Nanobody substitutions against a bacterial winged helix-turn-helix protein

The target is a winged helix-turn-helix domain-containing protein from bacteria.

Target sequence: MAHDPQRQIAAYFRKGGRLTVKRAWDMFGTTELRRIVSRLRKGGMDIVSRWVSIETRDGRQQRVKEYSRTDYIVCHVKKNYGQNLLNTV

Starting nanobody binder, numbered sequentially along the chain: EVQLQASGGGFVQPGGSLRLSCAASGSISSISLVGWFRQAPGKEREFVSAISVRGSGRSYYADSVKGRFTISRDNSKNTVYLQMNSLRAEDTATYYCAPEAAFFNPNDSRYWGQGTQVTVSS

Predicted complex (target, then binder):
Amino acid sequence: MAHDPQRQIAAYFRKGGRLTVKRAWDMFGTTELRRIVSRLRKGGMDIVSRWVSIETRDGRQQRVKEYSRTDYIVCHVKKNYGQNLLNTV
Amino acid sequence: EVQLQASGGGFVQPGGSLRLSCAASGSISSISLVGWFRQAPGKEREFVSAISVRGSGRSYYADSVKGRFTISRDNSKNTVYLQMNSLRAEDTATYYCAPEAAFFNPNDSRYWGQGTQVTVSS
Repeated sequence: MAHDPQRQIAAYFRKGGRLTVKRAWDMFGTTELRRIVSRLRKGGMDIVSRWVSIETRDGRQQRVKEYSRTDYIVCHVKKNYGQNLLNTV
Repeated sequence: EVQLQASGGGFVQPGGSLRLSCAASGSISSISLVGWFRQAPGKEREFVSAISVRGSGRSYYADSVKGRFTISRDNSKNTVYLQMNSLRAEDTATYYCAPEAAFFNPNDSRYWGQGTQVTVSS
């Protein structure tokens, strides 16, 4: 079976993975993360994004978009607000 | 960039209902998640509910409100709603809506503006 970055990325998100464009290239050899996310969302996957800051090699801060499933973001409620959650459809 | 404004609070008797609105200043699809939070005087801010505004629209609830509150979205109106039923005195608080970044940044004042007051009293 040929490698399929979209299938690999979908599986990675289902396991709680987080991706930036650079990480998608490094891990899955694709430059098309934004396009893949768009397709997965149309297919019903709840993918959220947030801006994160990274430090470039020359010491500057750069904002990049990090993609994940909604569960990743919401699970920070317990960590940052001390609360338990129940998921619903 | 996109700003969220909560409204719809008021006074209600126990057992009553209110519907809160969270309006976005631009396209709500420019963010991925809207969360409702609340803070009563002298207490820490707490999570209430969240909805994904992209994808299938999965929703989340704190244990204390599950079964009584329903979150929904209307992307054509750039608005998220919180329907609050069976209200109790302990639901009295200022309610805020905030984007996904607030989940990681509880002390960042950008997300905790005016809010909307909900008072549940006899």

Every structure and binding outcome here comes from computation, and none has been measured.

Mutant 1. With F103L/F104Y, the binder's predicted affinity falls relative to the starting design. In the binder's CDR3, Phe103 lies against the target's helical Ile73, Val74 and Val77, while Phe104 rests on Arg50, Tyr72, Ile73 and His76. Leucine gives up an aromatic ring and tyrosine adds a hydroxyl. Either could upset this largely nonpolar fit, but the mutant cannot be placed reliably, and the two effects cannot be separated.

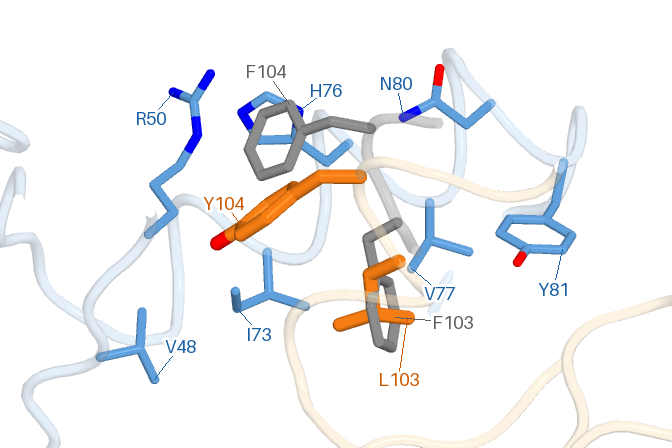
F103L/F104Y near target Arg50, Ile73, His76 and Val77, with old side chains gray, new ones orange and target residues blue. The close-ups each come from a single predicted structure, whose polar contacts are dashed; a bond that most other predictions lack is treated as absent in the text.

Mutant 2. S52D is predicted to be detrimental to binding. The binder's Ser52, in CDR2, sits against Asp46 in a target loop. No dependable pose emerges for the mutant, but a reasonable inference is that the new carboxylate is repelled by the one on Asp46.

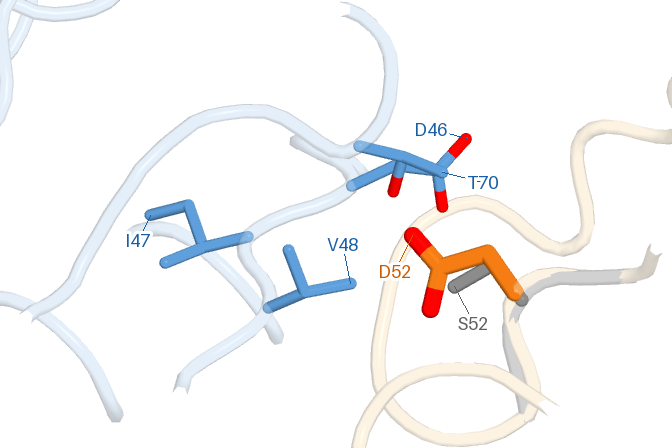
S52D laid onto the earlier design's pose, with target Asp46, Ile47, Val48 and Thr70.

Mutant 3. Once S52A/S56T is introduced, binding is expected to decrease. In CDR2, Ala52 only grazes the target's Asp46 and Thr70. Thr56 keeps the serine's hydrogen bonds to Asp46 and adds contact with target Gly44. Elsewhere, binder Arg58 gains contact with target Asn87, but binder Asp63 and Phe103 lose target Leu86 and Val74, respectively. Those losses may outweigh the gains, though neither substitution can be singled out.

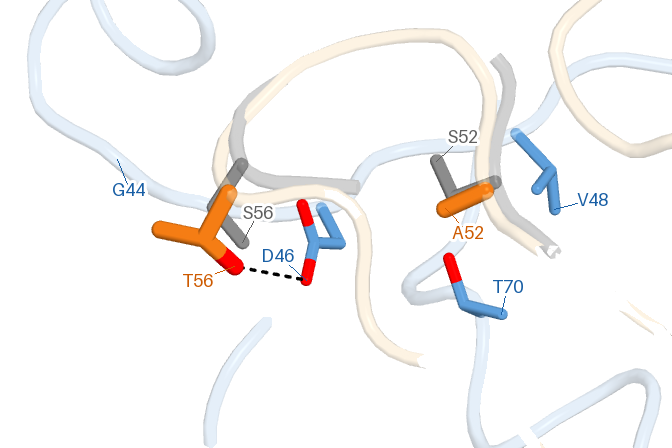
S52A/S56T with target Gly44, Asp46, Val48 and Thr70.

Mutant 4. With S32L/G55Y, predicted affinity falls sharply. The binder's Ser32, in CDR1, touches Val48 on a target strand and hydrogen-bonds to the backbone of Ser49, which a leucine side chain cannot do. Gly55, in CDR2, lies just within reach of the target's Arg41, Met45 and Asp46, where a tyrosine ring may not fit. The mutant has no trustworthy pose to show which matters more.

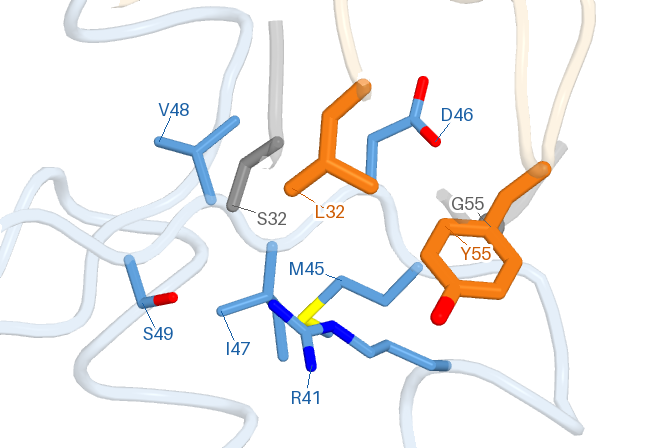
S32L/G55Y with target Arg41, Met45, Asp46, Val48 and Ser49.

Mutant 5. F103V appears detrimental to binding in the prediction. Besides covering the target's Ile73, Val74 and Val77, the binder's Phe103 hydrogen-bonds through its backbone to Asn80. Valine is still hydrophobic, but it is short and branches close to the backbone, so it probably cannot cover the same surface. Its own contacts are unknown because the complex is not modelled with confidence.

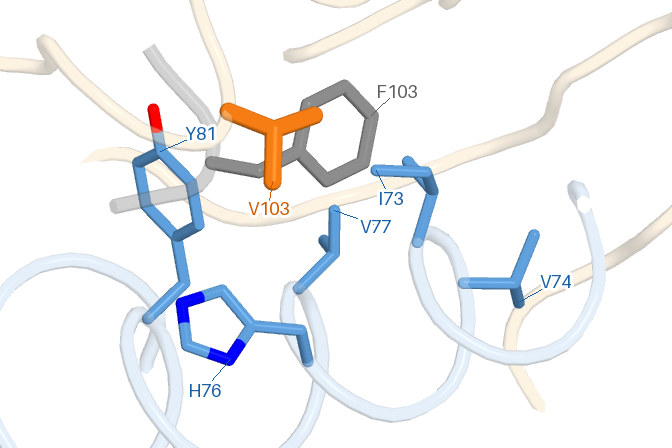
F103V with target Ile73, Val74, His76, Val77 and Tyr81.

Mutant 6. For G57N, binding is expected to decrease. The binder's Gly57 makes a backbone hydrogen bond to the target's Asp46, whereas Asn57 holds no consistent contact with the target. Glycine can adopt backbone angles that are costly for other residues, and this part of CDR2 may need that freedom to face the aspartate.

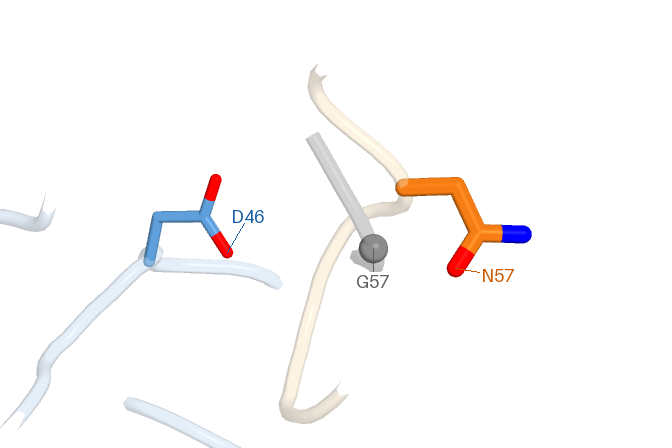
G57N with target Asp46.

Mutant 7. With S59H/F103N, predicted affinity drops steeply, and no reliable pose is found. The binder's Ser59, in CDR2, had hydrogen-bonded through its backbone to Thr88 near the target's C-terminus, and histidine is much bulkier. Asn103 puts a polar amide where phenylalanine covered the nonpolar side of a target helix. A penalty there would agree with F103V, but His59 may contribute too.

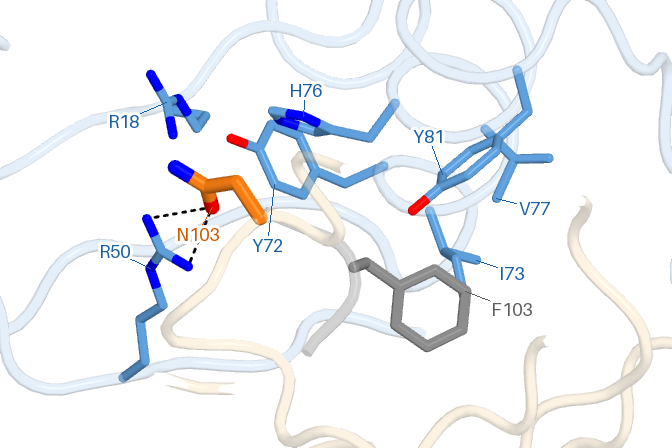
F103N with target Arg50, Tyr72, Ile73, His76, Val77 and Tyr81.

Mutant 8. S52G/S59T is predicted to be beneficial to binding. Gly52 only brushes the target's Asp46 and Thr70, and Thr59 trades the serine's hydrogen bonds to Thr88 for a faint touch on Thr88 and Val89. The gains lie elsewhere in CDR2: binder Gly55 forms a backbone hydrogen bond to target Asp46, Ser56 meets Gly44, and Arg58 settles against Asp46. The pair may let CDR2 fit the target loop more closely, although neither substitution is tested alone. Both are carried forward in what is now the best design so far.

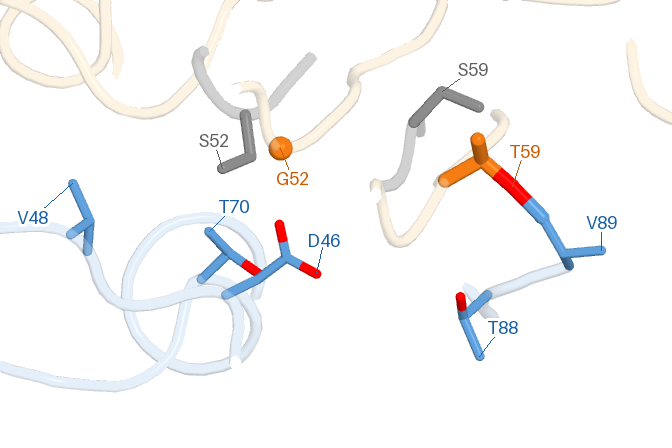
S52G/S59T with target Asp46, Val48, Thr70, Thr88 and Val89.

Mutant 9. Once S32N/P106T is added, binding is expected to decrease relative to the best design so far. Asn32 stays on the target's Val48 and makes a hydrogen bond to the Ser49 backbone that Ser32 lacks in that design. In CDR3, Thr106 touches the target's Asn80 and Tyr81, as proline did. However, binder Arg54 leaves target Arg41, and binder Gly55 loses its bond to Asp46. A gain in one loop may thus come at a cost in another.

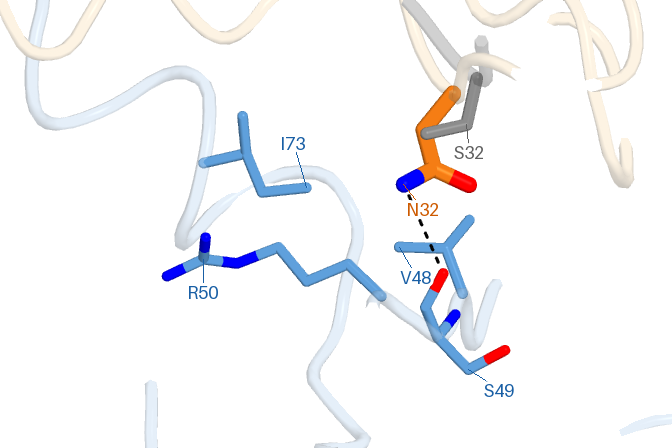
S32N, with the old binder laid onto the new pose, near target Val48, Ser49, Arg50 and Ile73.

Mutant 10. With E100Q, predicted affinity rises. The binder's Glu100, in CDR3, rests on the target's Val48. Gln100 keeps that contact and adds a hydrogen bond to the Ser49 backbone, and binder Ser32 regains its own bond there. Glutamine is about the size of glutamate, but its neutral amide can donate a hydrogen bond and is easier to bury, which probably suits this strand. E100Q joins S52G/S59T in the best design so far.

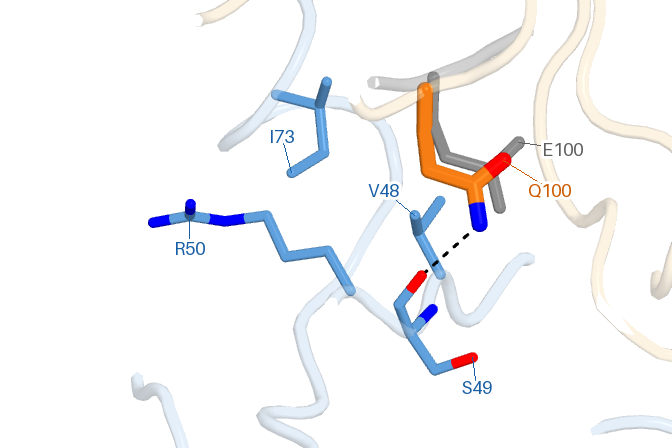
E100Q with target Val48, Ser49, Arg50 and Ile73.

Mutant 11. R54G appears strongly detrimental to predicted binding. The binder's Arg54, in CDR2, lies against Arg41 on a target helix. Separating two positive charges might seem helpful, yet the mutant yields no convincing pose. Arginines can stack despite their charge, so the packing may be worth more than the repulsion costs. Another glycine could also make CDR2 too flexible.

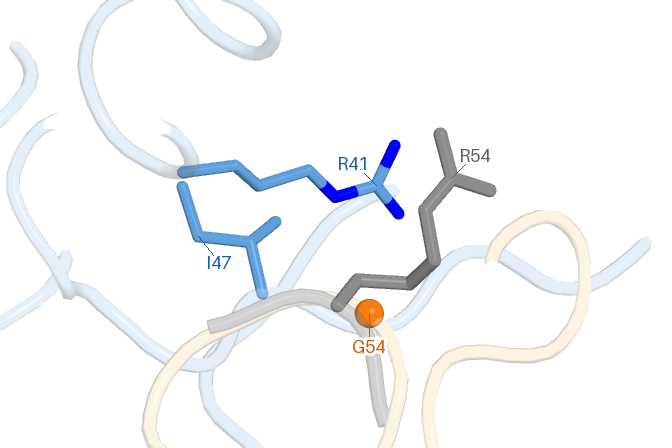
R54G laid onto the earlier design's pose, with target Arg41 and Ile47.

Mutant 12. With P106T alone, binding is expected to decrease. In the best design so far, the binder's Pro106 rests on the target's Tyr81, and Thr106 touches both Tyr81 and Asn80. The contacts therefore do not explain the loss. Proline's ring restricts the backbone, so it may help hold CDR3 in shape.

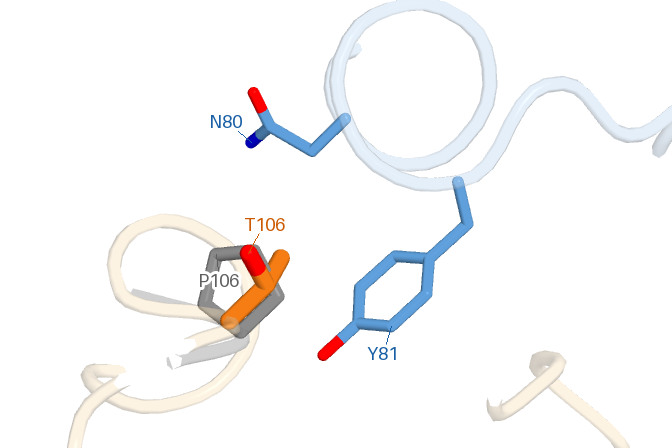
P106T with target Asn80 and Tyr81.

Mutant 13. With S32N/R54G, predicted affinity falls a long way. The substitutions replace the binder serine that bonds to the target's Ser49 backbone and the arginine that leans on Arg41, and the complex can no longer be modelled reliably. R54G does comparable damage alone, so this mutant says little about Asn32.

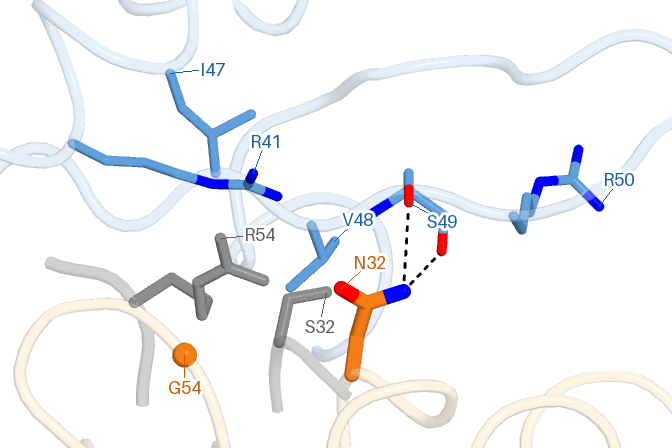
S32N/R54G with target Arg41, Ile47, Val48, Ser49 and Arg50.

Mutant 14. S32N by itself is predicted to be strongly detrimental to binding. Asn32 preserves the serine's contact with target Val48 and its bond to the Ser49 backbone, and it adds a hydrogen bond to Arg41. Binder Lys66 also gains contact with target Thr88. These contacts do not account for the outcome, a reminder that an extra hydrogen bond need not improve a design.

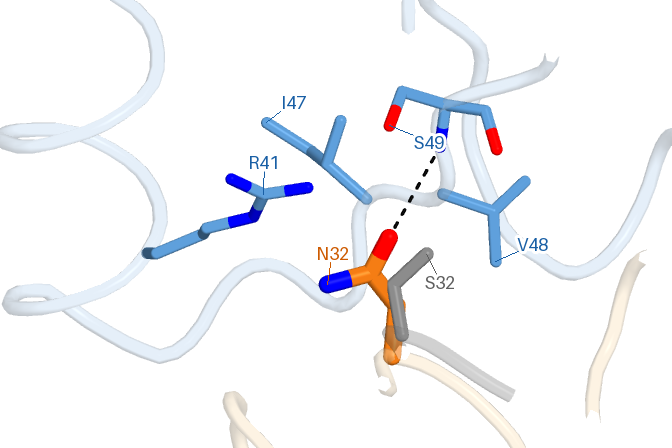
S32N with target Arg41, Ile47, Val48 and Ser49.

Mutant 15. For G55K, binding is expected to decrease greatly. The binder's Gly55 hydrogen-bonds through its backbone to the target's Asp46, and the lysine mutant has no well-defined pose. A long, positive side chain could crowd the target loop or be repelled by nearby Arg41. The tyrosine in mutant 4, though paired with another substitution, is also consistent with there being little room here.

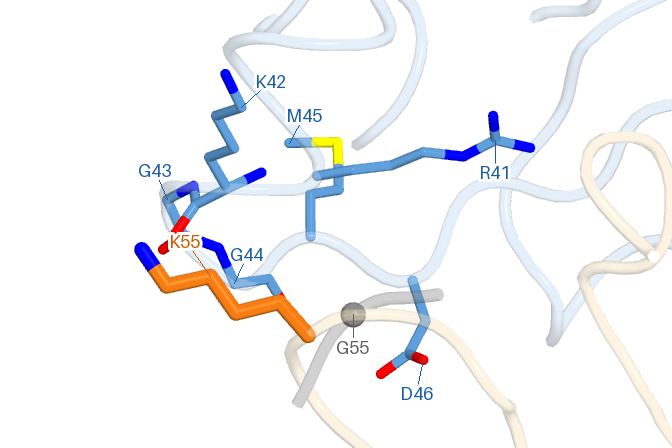
G55K laid onto the earlier design's pose, with target Arg41, Lys42, Gly44, Met45 and Asp46.

Mutant 16. With R54G/P106T, predicted affinity is much lower. Thr106 again touches the target's Asn80 and Tyr81, while Gly54 has no lasting contact in place of the arginine's with Arg41. Binder Gly55 loses its bond to target Asp46, Ser56 leaves Gly44, and Gln100 leaves Val48. Each substitution is unfavorable alone, and the losses next to position 54 suggest that arginine helps seat CDR2.

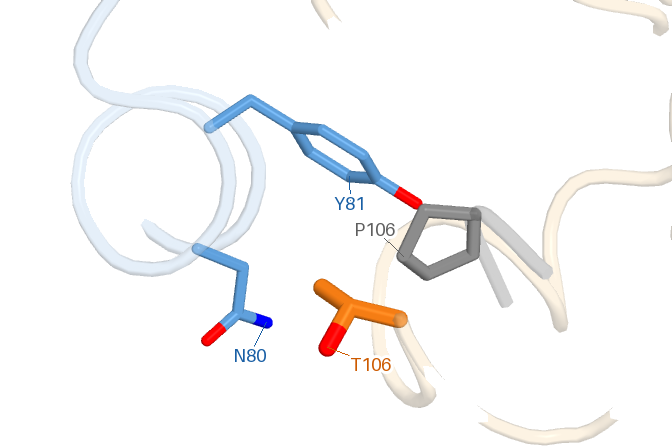
P106T with target Asn80 and Tyr81.

Mutant 17. I31L appears strongly detrimental to binding in the prediction. Neither isoleucine nor leucine at this CDR1 position keeps steady contact with the target, yet binder Gly55 loses its hydrogen bond to target Asp46. The effect is presumably indirect, perhaps through the way CDR1 supports the neighboring loops, but the contacts do not establish a cause.

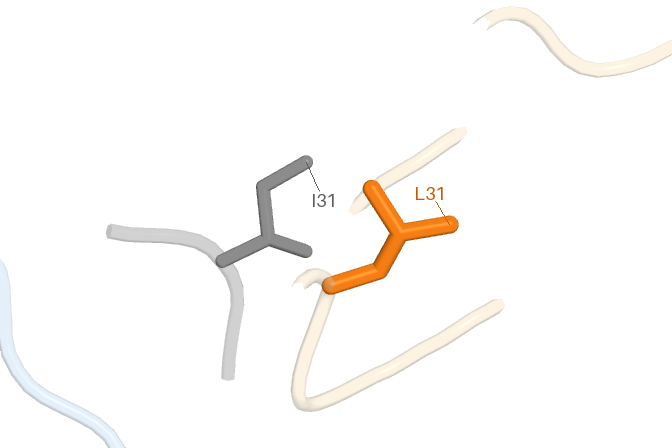
I31L, with no target residue close enough to be drawn.

The best design overall is mutant 10, which carries S52G/S59T/E100Q. It is predicted to bind far better than the starting design, and its interface is modelled with moderate confidence.

Final sequence: EVQLQASGGGFVQPGGSLRLSCAASGSISSISLVGWFRQAPGKEREFVSAIGVRGSGRTYYADSVKGRFTISRDNSKNTVYLQMNSLRAEDTATYYCAPQAAFFNPNDSRYWGQGTQVTVSS

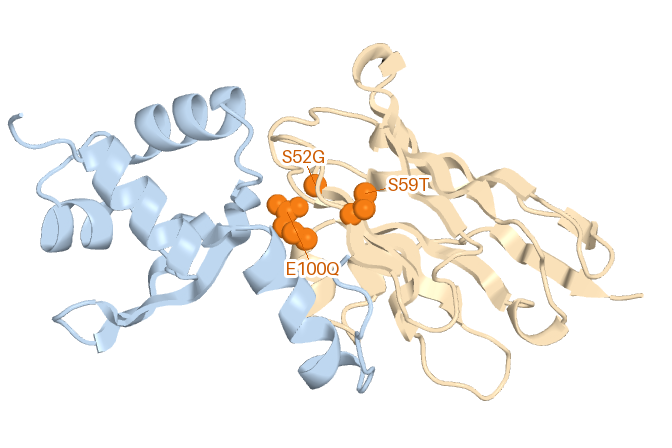
The whole final complex, with the target pale blue, the binder pale orange and side chains that differ from the start as orange spheres.

On the target's helical surface from Thr70 to Tyr81, the predictions favor hydrophobic, mostly aromatic partners. The binder's Phe103 covers Ile73, Val74 and Val77, with Phe104 beside it and Pro106 on Tyr81. Binder Leu33, Phe37, Phe47, Tyr60 and Trp112 complete this face, though none is varied here. Valine at 103 and threonine at 106 each lower predicted binding, as do the pairs that put leucine or asparagine at 103.

Around the target's Asp46, the predictions favor a compact CDR2 that offers backbone hydrogen bonds: glycine at binder positions 55 and 57, serine at 56, and Gly52 together with Thr59. Binder Arg58 contacts Asp46 and forms a salt bridge with target Asp71, and Arg54 is favored over glycine despite facing target Arg41. At the strand carrying the target's Val48 and Ser49, the preferred partners are neutral hydrogen-bond donors of the right size, serine at binder position 32 and glutamine at 100.

The predictions argue against an acidic side chain at binder position 52 or 100, larger residues at 32, 55 or 57, and removing the side chain at 54. They also favor keeping the binder's Ile31, even though it has no steady contact with the target.